Engineer: The target is the PH domain of human dynamin-2.

Target sequence: LVIRRGWLTINNISLMKGGSKEYWFVLTAESLSWYKDEEEKEKKYMLPLDNLKIRDVEKGFMSNKHVFAIFNTEQRNVYKDLRQIELACDSQEDVDSWKASFLRAGV

Starting binder: PPVADMSPEQKRRRKEMLMRLIGFLMRQIDIVEEIEERRGSSPEISATLSTLMQMNDDAAQAVIAVPRQ

Backbone model:
Amino acid sequence: LVIRRGWLTINNISLMKGGSKEYWFVLTAESLSWYKDEEEKEKKYMLPLDNLKIRDVEKGFMSNKHVFAIFNTEQRNVYKDLRQIELACDSQEDVDSWKASFLRAGV
Amino acid sequence: PPVADMSPEQKRRRKEMLMRLIGFLMRQIDIVEEIEERRGSSPEISATLSTLMQMNDDAAQAVIAVPRQ
Repeated sequence: LVIRRGWLTINNISLMKGGSKEYWFVLTAESLSWYKDEEEKEKKYMLPLDNLKIRDVEKGFMSNKHVFAIFNTEQRNVYKDLRQIELACDSQEDVDSWKASFLRAGV
Repeated sequence: PPVADMSPEQKRRRKEMLMRLIGFLMRQIDIVEEIEERRGSSPEISATLSTLMQMNDDAAQAVIAVPRQ
């Protein structure tokens, strides 16, 4: 059962190189998956929600980014070599809405 | 033992081991994707990525299959 679908940008795609990339995310009660696009044919990753929590990201001085982060409470990497995934939205309303959706998923 | 008969501790340890495997696989995927970016794609790189991504998905499905209860 899908709780929410939508575009989100991963701000810290690579620890060493940095960078960002937009993906199509699908949130269910068990996992967060993301795909190349909304056709959902090229899955990039499926992250089980076990031991995940949301936290705010400290904003840089000039940043107007609307971001939140997902991290693992057991101090594991959540994606590649990253301890957290920074997810960017187009507005604070989107951030708040996504946070509510994660809360519904039990995060 | 069958998943349904696992104690809460056995479920936790199985999920822990699977989550460690997922982490390892994700690091391997990242490395191979970096090689692809630097050297360009090839049938070998594509096949390696496909295999790693399938193993990662299987591990994630196995985590989900362990009852939370």

Analyst: All structures and binding changes here are computed predictions, not measurements.

Engineer: What does Val63→Tyr do in the binder's second helix?

Analyst: It is predicted to be harmful. Val63 rests against the target's Pro48, whereas the tyrosine variant has no reliable bound position. The ring may be too large for that space.

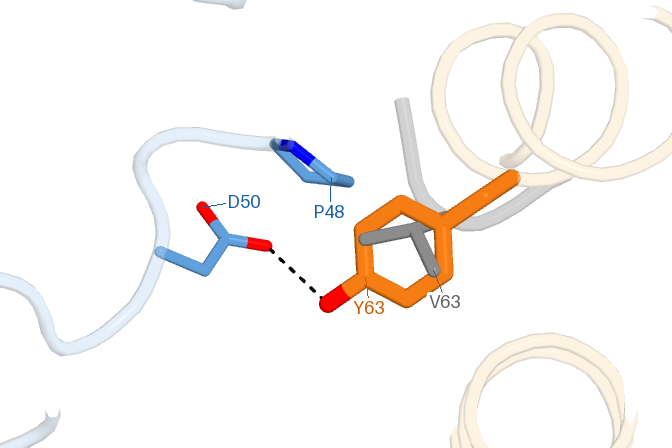
Val63→Tyr, with the old side chain in gray, the new one in orange, and target residues Pro48 and Asp50 in blue. Each close-up shows one of several predicted models, with close polar atoms joined by dashes; a bond that most other predictions lack is treated as absent in the text.

Engineer: And Met19→Lys, in the first helix?

Analyst: Predicted affinity falls. Met19 lies against the target's Arg76, so lysine could bring two positive charges together, though the variant's placement is too uncertain to confirm that.

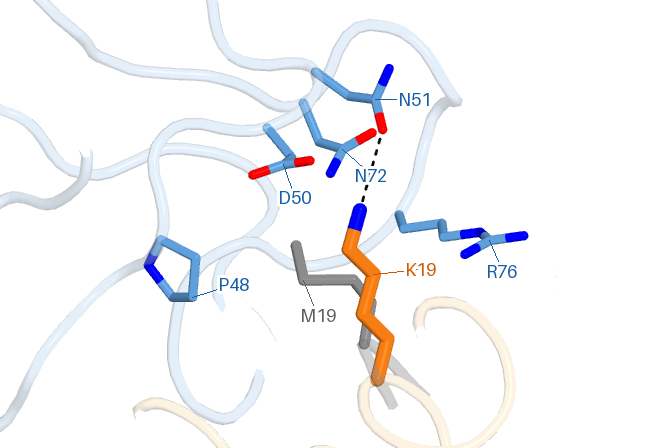
Met19→Lys with target residues including Pro48, Asp50 and Arg76.

Engineer: How does Arg68→Val fare in the binder's tail?

Analyst: It is predicted to be harmless, with no real gain, so it is not kept. Arg68 hydrogen-bonds to the backbone of the target's Ala29, while valine only grazes target Asp50. Binder Glu34 gains a salt bridge to target Lys17, so the lost bond may be either offset or dispensable.

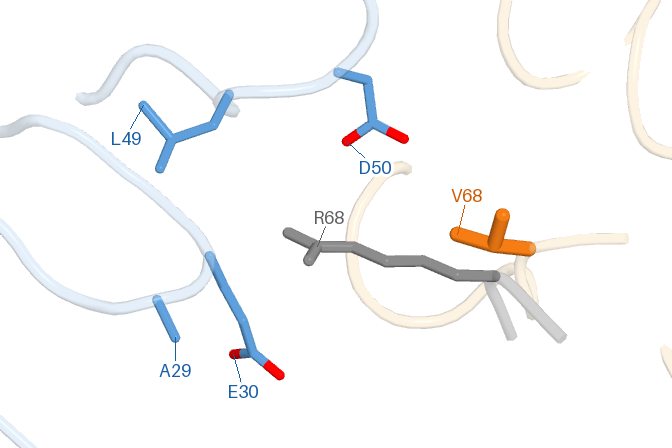
Arg68→Val with target residues Ala29, Glu30, Leu49 and Asp50.

Engineer: What about Lys15→Ser in the first helix?

Analyst: That swap is expected to hurt. Lys15 sits against the target's Asp50 and forms a salt bridge with it. The variant cannot be placed reliably, plausibly because a short, neutral serine cannot replace that charge pair.

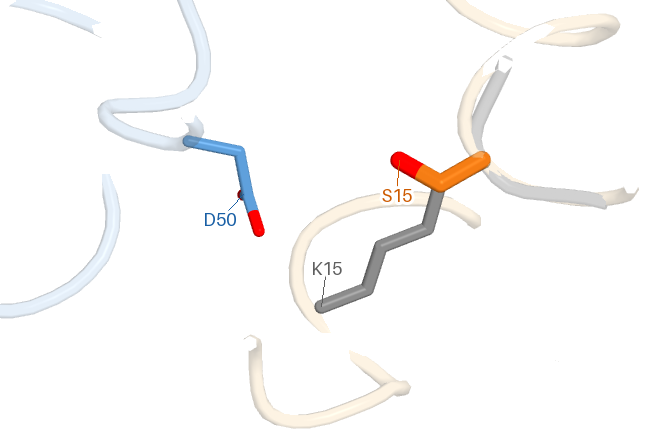
Lys15→Ser, overlaid on the parent's pose, with the target's Asp50.

Engineer: What happens with Ile64→Phe in the second helix?

Analyst: The variant is predicted to bind more weakly. Ile64 leans on the target's Glu30, and with phenylalanine no clear binding arrangement emerges. A flat ring may fit poorly where a branched chain sits.

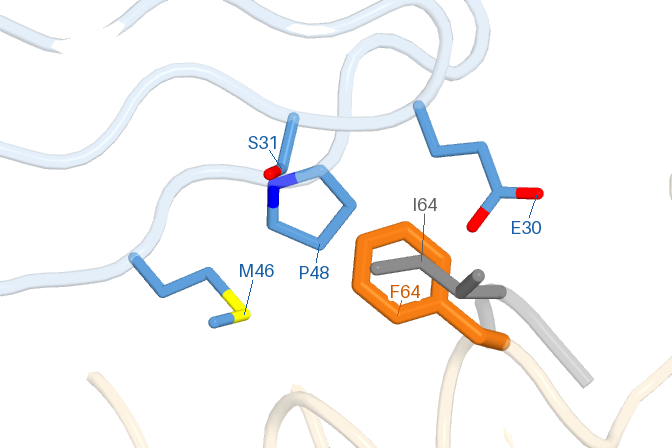
Ile64→Phe with target residues Glu30, Ser31, Met46 and Pro48.

Engineer: And Ile64→Tyr?

Analyst: It too is predicted to bind worse than the parent sequence. Isoleucine's contact with target Glu30 again gives way to an uncertain complex, so adding a hydroxyl does not appear to rescue the ring.

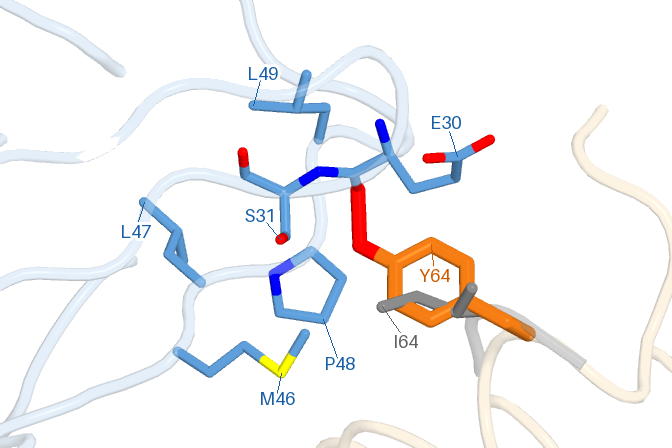
Ile64→Tyr with target residues including Glu30, Ser31 and Met46.

Engineer: What does Gln61→Phe do, one turn back along that helix?

Analyst: Predicted affinity drops. Gln61 touches the target's Met46, which might seem a good partner for phenylalanine, yet the variant has no dependable pose. The contacts do not explain why.

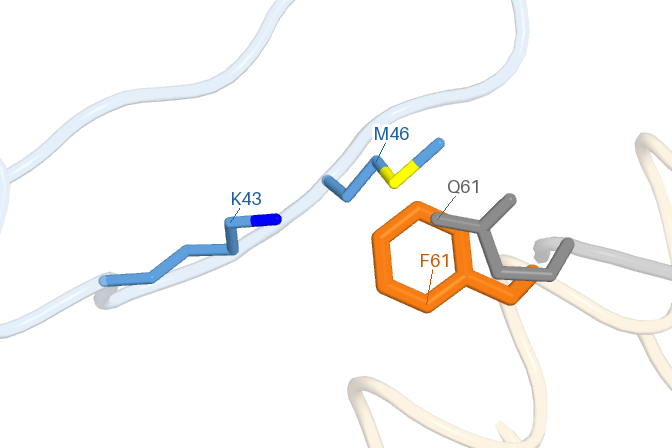
Gln61→Phe with target residues Lys43 and Met46.

Engineer: How does the round with Met19→Val go?

Analyst: The swap is predicted to be harmful. Valine is hydrophobic but short, and may lack methionine's reach toward target Arg76. It also suits helices less well. Both reasons are tentative, since the variant's contacts are unresolved.

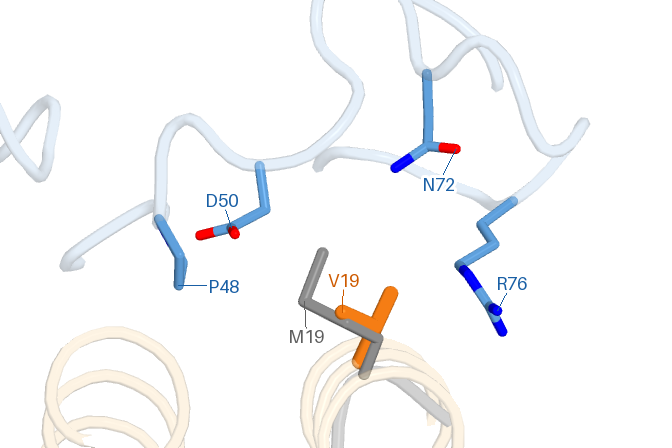
Met19→Val, overlaid on the parent's pose, with target residues Pro48, Asp50, Asn72 and Arg76.

Engineer: What about Ile64→Met?

Analyst: It is expected to hurt. Isoleucine meets target Glu30, but the methionine variant finds no convincing placement. The two side chains are similar in size, which suggests that shape matters here.

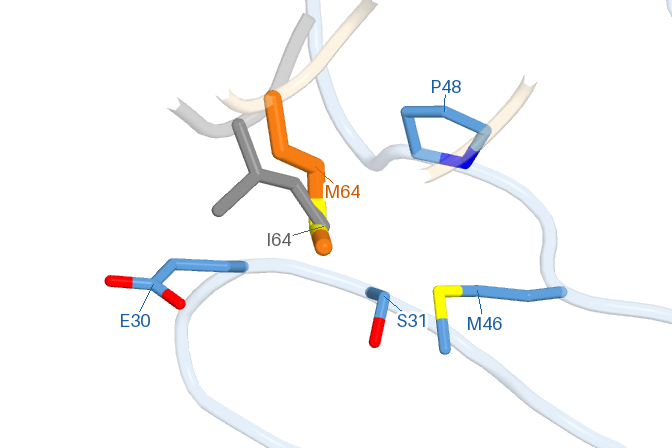
Ile64→Met with target residues Glu30, Ser31, Met46 and Pro48.

Engineer: And Ala60→Trp in the second helix?

Analyst: This variant is predicted to bind worse. Alanine's methyl group nestles against the target's Met46 and Pro48, probably leaving little room for tryptophan, and the new complex is poorly defined. The starting binder remains the parent sequence.

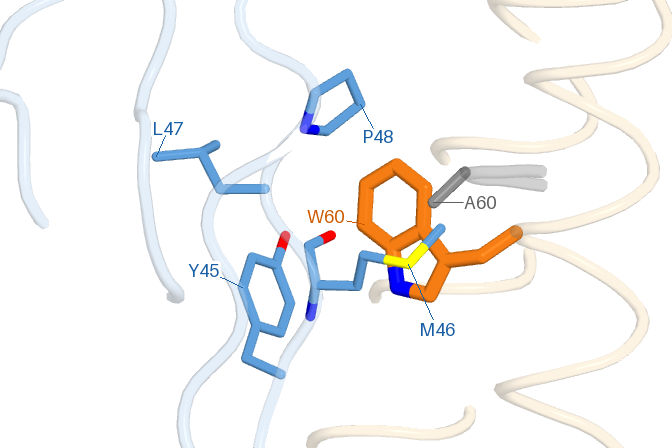
Ala60→Trp with target residues Tyr45, Met46, Leu47 and Pro48.

Engineer: What does Asp57→Glu do in the same helix?

Analyst: Predicted affinity rises sharply, and this variant becomes the parent sequence. Aspartate forms a salt bridge with the target's Lys43. Glutamate keeps it and also lies against target Met46, so its extra methylene probably lets one side chain both pair a charge and cover a hydrophobic strand residue. Elsewhere, binder Met26 gains contact with target Leu47, while binder Glu37 loses its bridge to target Lys17.

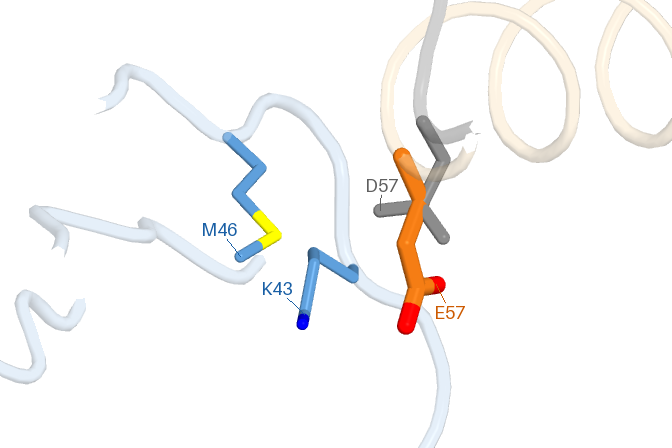
Asp57→Glu with target residues Lys43 and Met46.

Engineer: With Glu57 in place, how does Ile64→Val fare?

Analyst: It is predicted to bind far more weakly. Valine still touches target Glu30, but the binder's Met26, Ile29 and Glu33 lose the target's Leu47, Tyr45 and Lys44, respectively. New salt bridges from binder Glu33 and Glu37 to target Lys80 and Lys17 do not appear to compensate. The smaller side chain may let the whole binder settle differently.

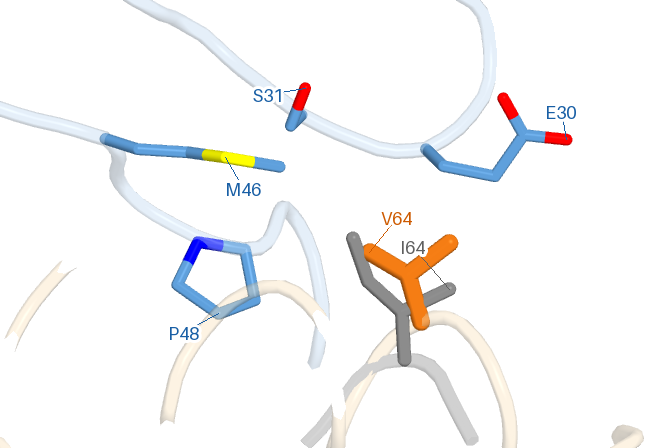
Ile64→Val with target residues Glu30, Ser31, Met46 and Pro48.

Engineer: What about Glu16→Ser in the first helix?

Analyst: The swap is predicted to be harmful. In this parent sequence Glu16 only brushes the target's Arg76, whereas serine hydrogen-bonds to it. Binder Ile22 also gains target Tyr45, but binder Met26 and Ile29 part from target Leu47 and Tyr45. Those losses, or the missing negative charge, may outweigh the new bond.

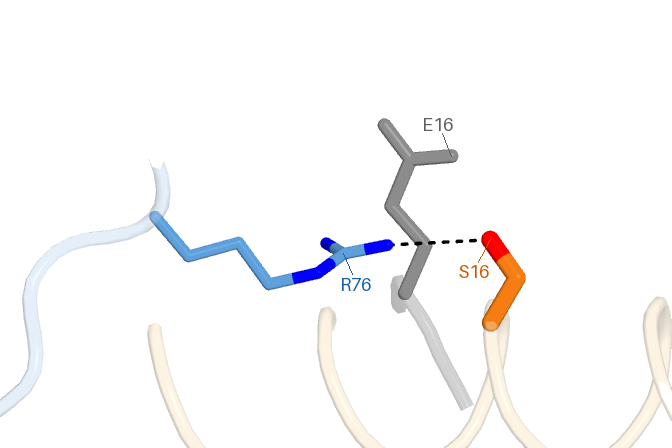
Glu16→Ser with the target's Arg76.

Engineer: And Ile22→Phe, further along that helix?

Analyst: Predicted affinity falls. Phenylalanine keeps isoleucine's contact with target Pro48 and adds Tyr45, and binder Lys15 and Glu33 gain contacts with target Asp50 and Lys80. However, binder Met19 and Met26 lose target Arg76 and Leu47, and binder Asp30 trades its bridge to target Lys80 for a place near the negative Asp81. The ring seems to fit at its neighbors' expense.

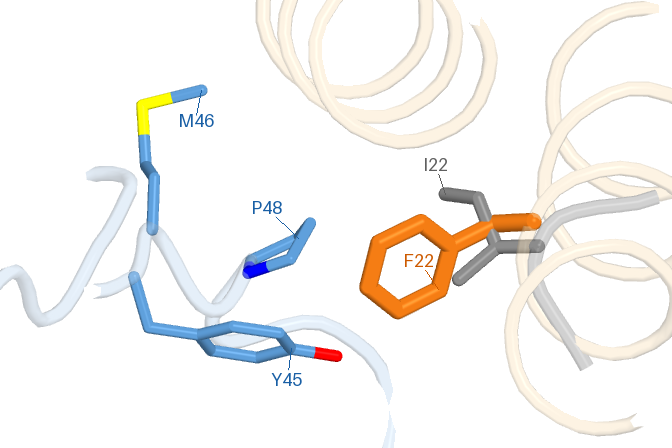
Ile22→Phe, with the parent overlaid on the new pose, beside target residues Tyr45, Met46 and Pro48.

Engineer: How does the round with Met19→Trp turn out?

Analyst: The variant is predicted to bind far worse. Both side chains touch the target's Pro48 and Arg76, but binder Ile22 moves from target Pro48 to Tyr45, and binder Met26 and Ile29 lose target Leu47 and Tyr45. Bridges from binder Glu33 and Glu37 to target Lys80 and Lys17 again bring no rescue. Together with lysine and valine, this suggests the position needs a long, slender, uncharged chain.

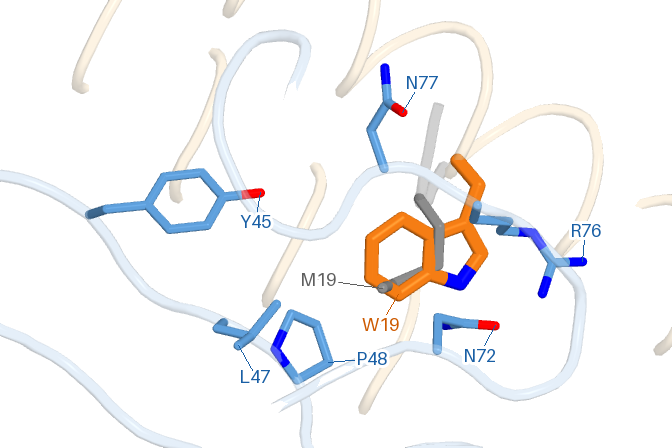
Met19→Trp with target residues including Tyr45, Leu47, Pro48 and Arg76.

Engineer: What does Ile64→Met do now that the parent sequence carries Glu57?

Analyst: It is expected to hurt badly. Methionine keeps the contact with target Glu30 and adds Ser31 and Met46, so the contacts alone do not account for the drop. Every replacement tried here is consistent with a need for isoleucine's particular shape.

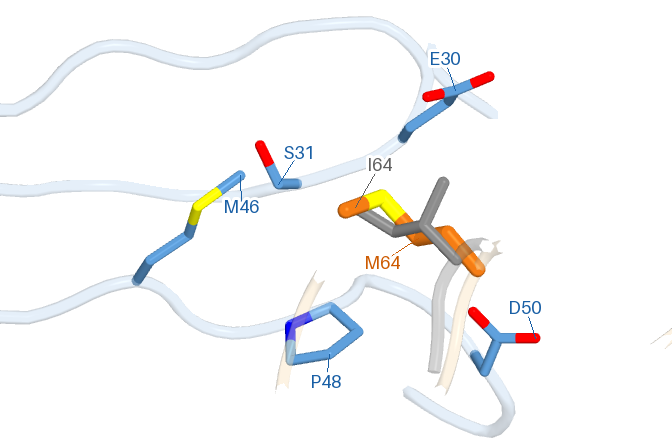
Ile64→Met with target residues Glu30, Ser31, Met46, Pro48 and Asp50.

Engineer: And Met53→Arg in the second helix?

Analyst: The variant is predicted to bind more tightly, and the swap is kept. Like methionine, arginine lies against the target's Lys44, although it puts two positive charges close together. Binder Glu16 regains a salt bridge to target Arg76 as binder Met19 loses touch with that residue. The bridge may contribute, but the local contacts do not explain the gain.

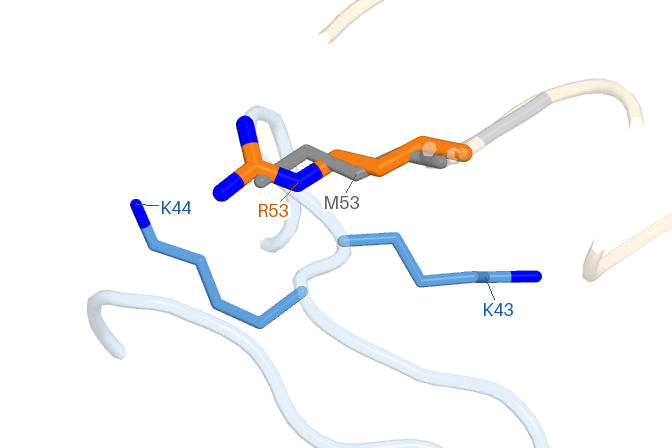
Met53→Arg with target residues Lys43 and Lys44.

Engineer: Which design ranks highest overall?

Analyst: The one carrying Asp57→Glu and Met53→Arg, which is predicted to bind far better than the start and has a confidently modelled interface.

Final binder: PPVADMSPEQKRRRKEMLMRLIGFLMRQIDIVEEIEERRGSSPEISATLSTLRQMNEDAAQAVIAVPRQ

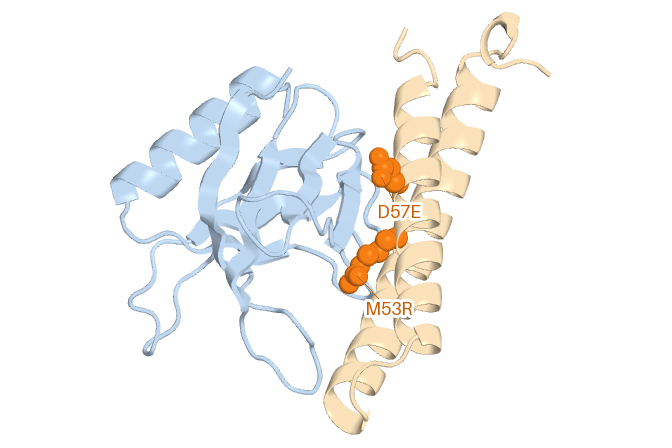
The final complex, with the target in pale blue, the binder in pale orange and the side chains that differ from the start as orange spheres.

Engineer: What does this target want from a binder?

Analyst: The predictions favor close, mostly hydrophobic packing along the target's strand from Tyr45 to Pro48. The binder supplies it with Met19, Ile22, Met26 and Ile29 on one helix, and Ala60, Gln61 and Val63 on the other. They favor methionine at binder position 19, compact side chains at 60 and 63, and isoleucine at 64 against target Glu30.

Around that core, they favor salt bridges from binder Lys15 to target Asp50, and from the binder's acidic Glu16, Asp30, Glu33 and Glu34 to the target's Arg76, Lys80, Lys44 and Lys17. The largest predicted gain comes from glutamate at binder position 57, long enough to reach both Lys43 and Met46 on the target. Arginine at 53 is also favored, for unclear reasons.

The predictions argue against the aromatic swaps tried at binder positions 19, 22, 60, 61, 63 and 64, and against serine at 15 or 16. They also disfavor gaining a local contact or an outlying salt bridge at the cost of packing along the target's strand.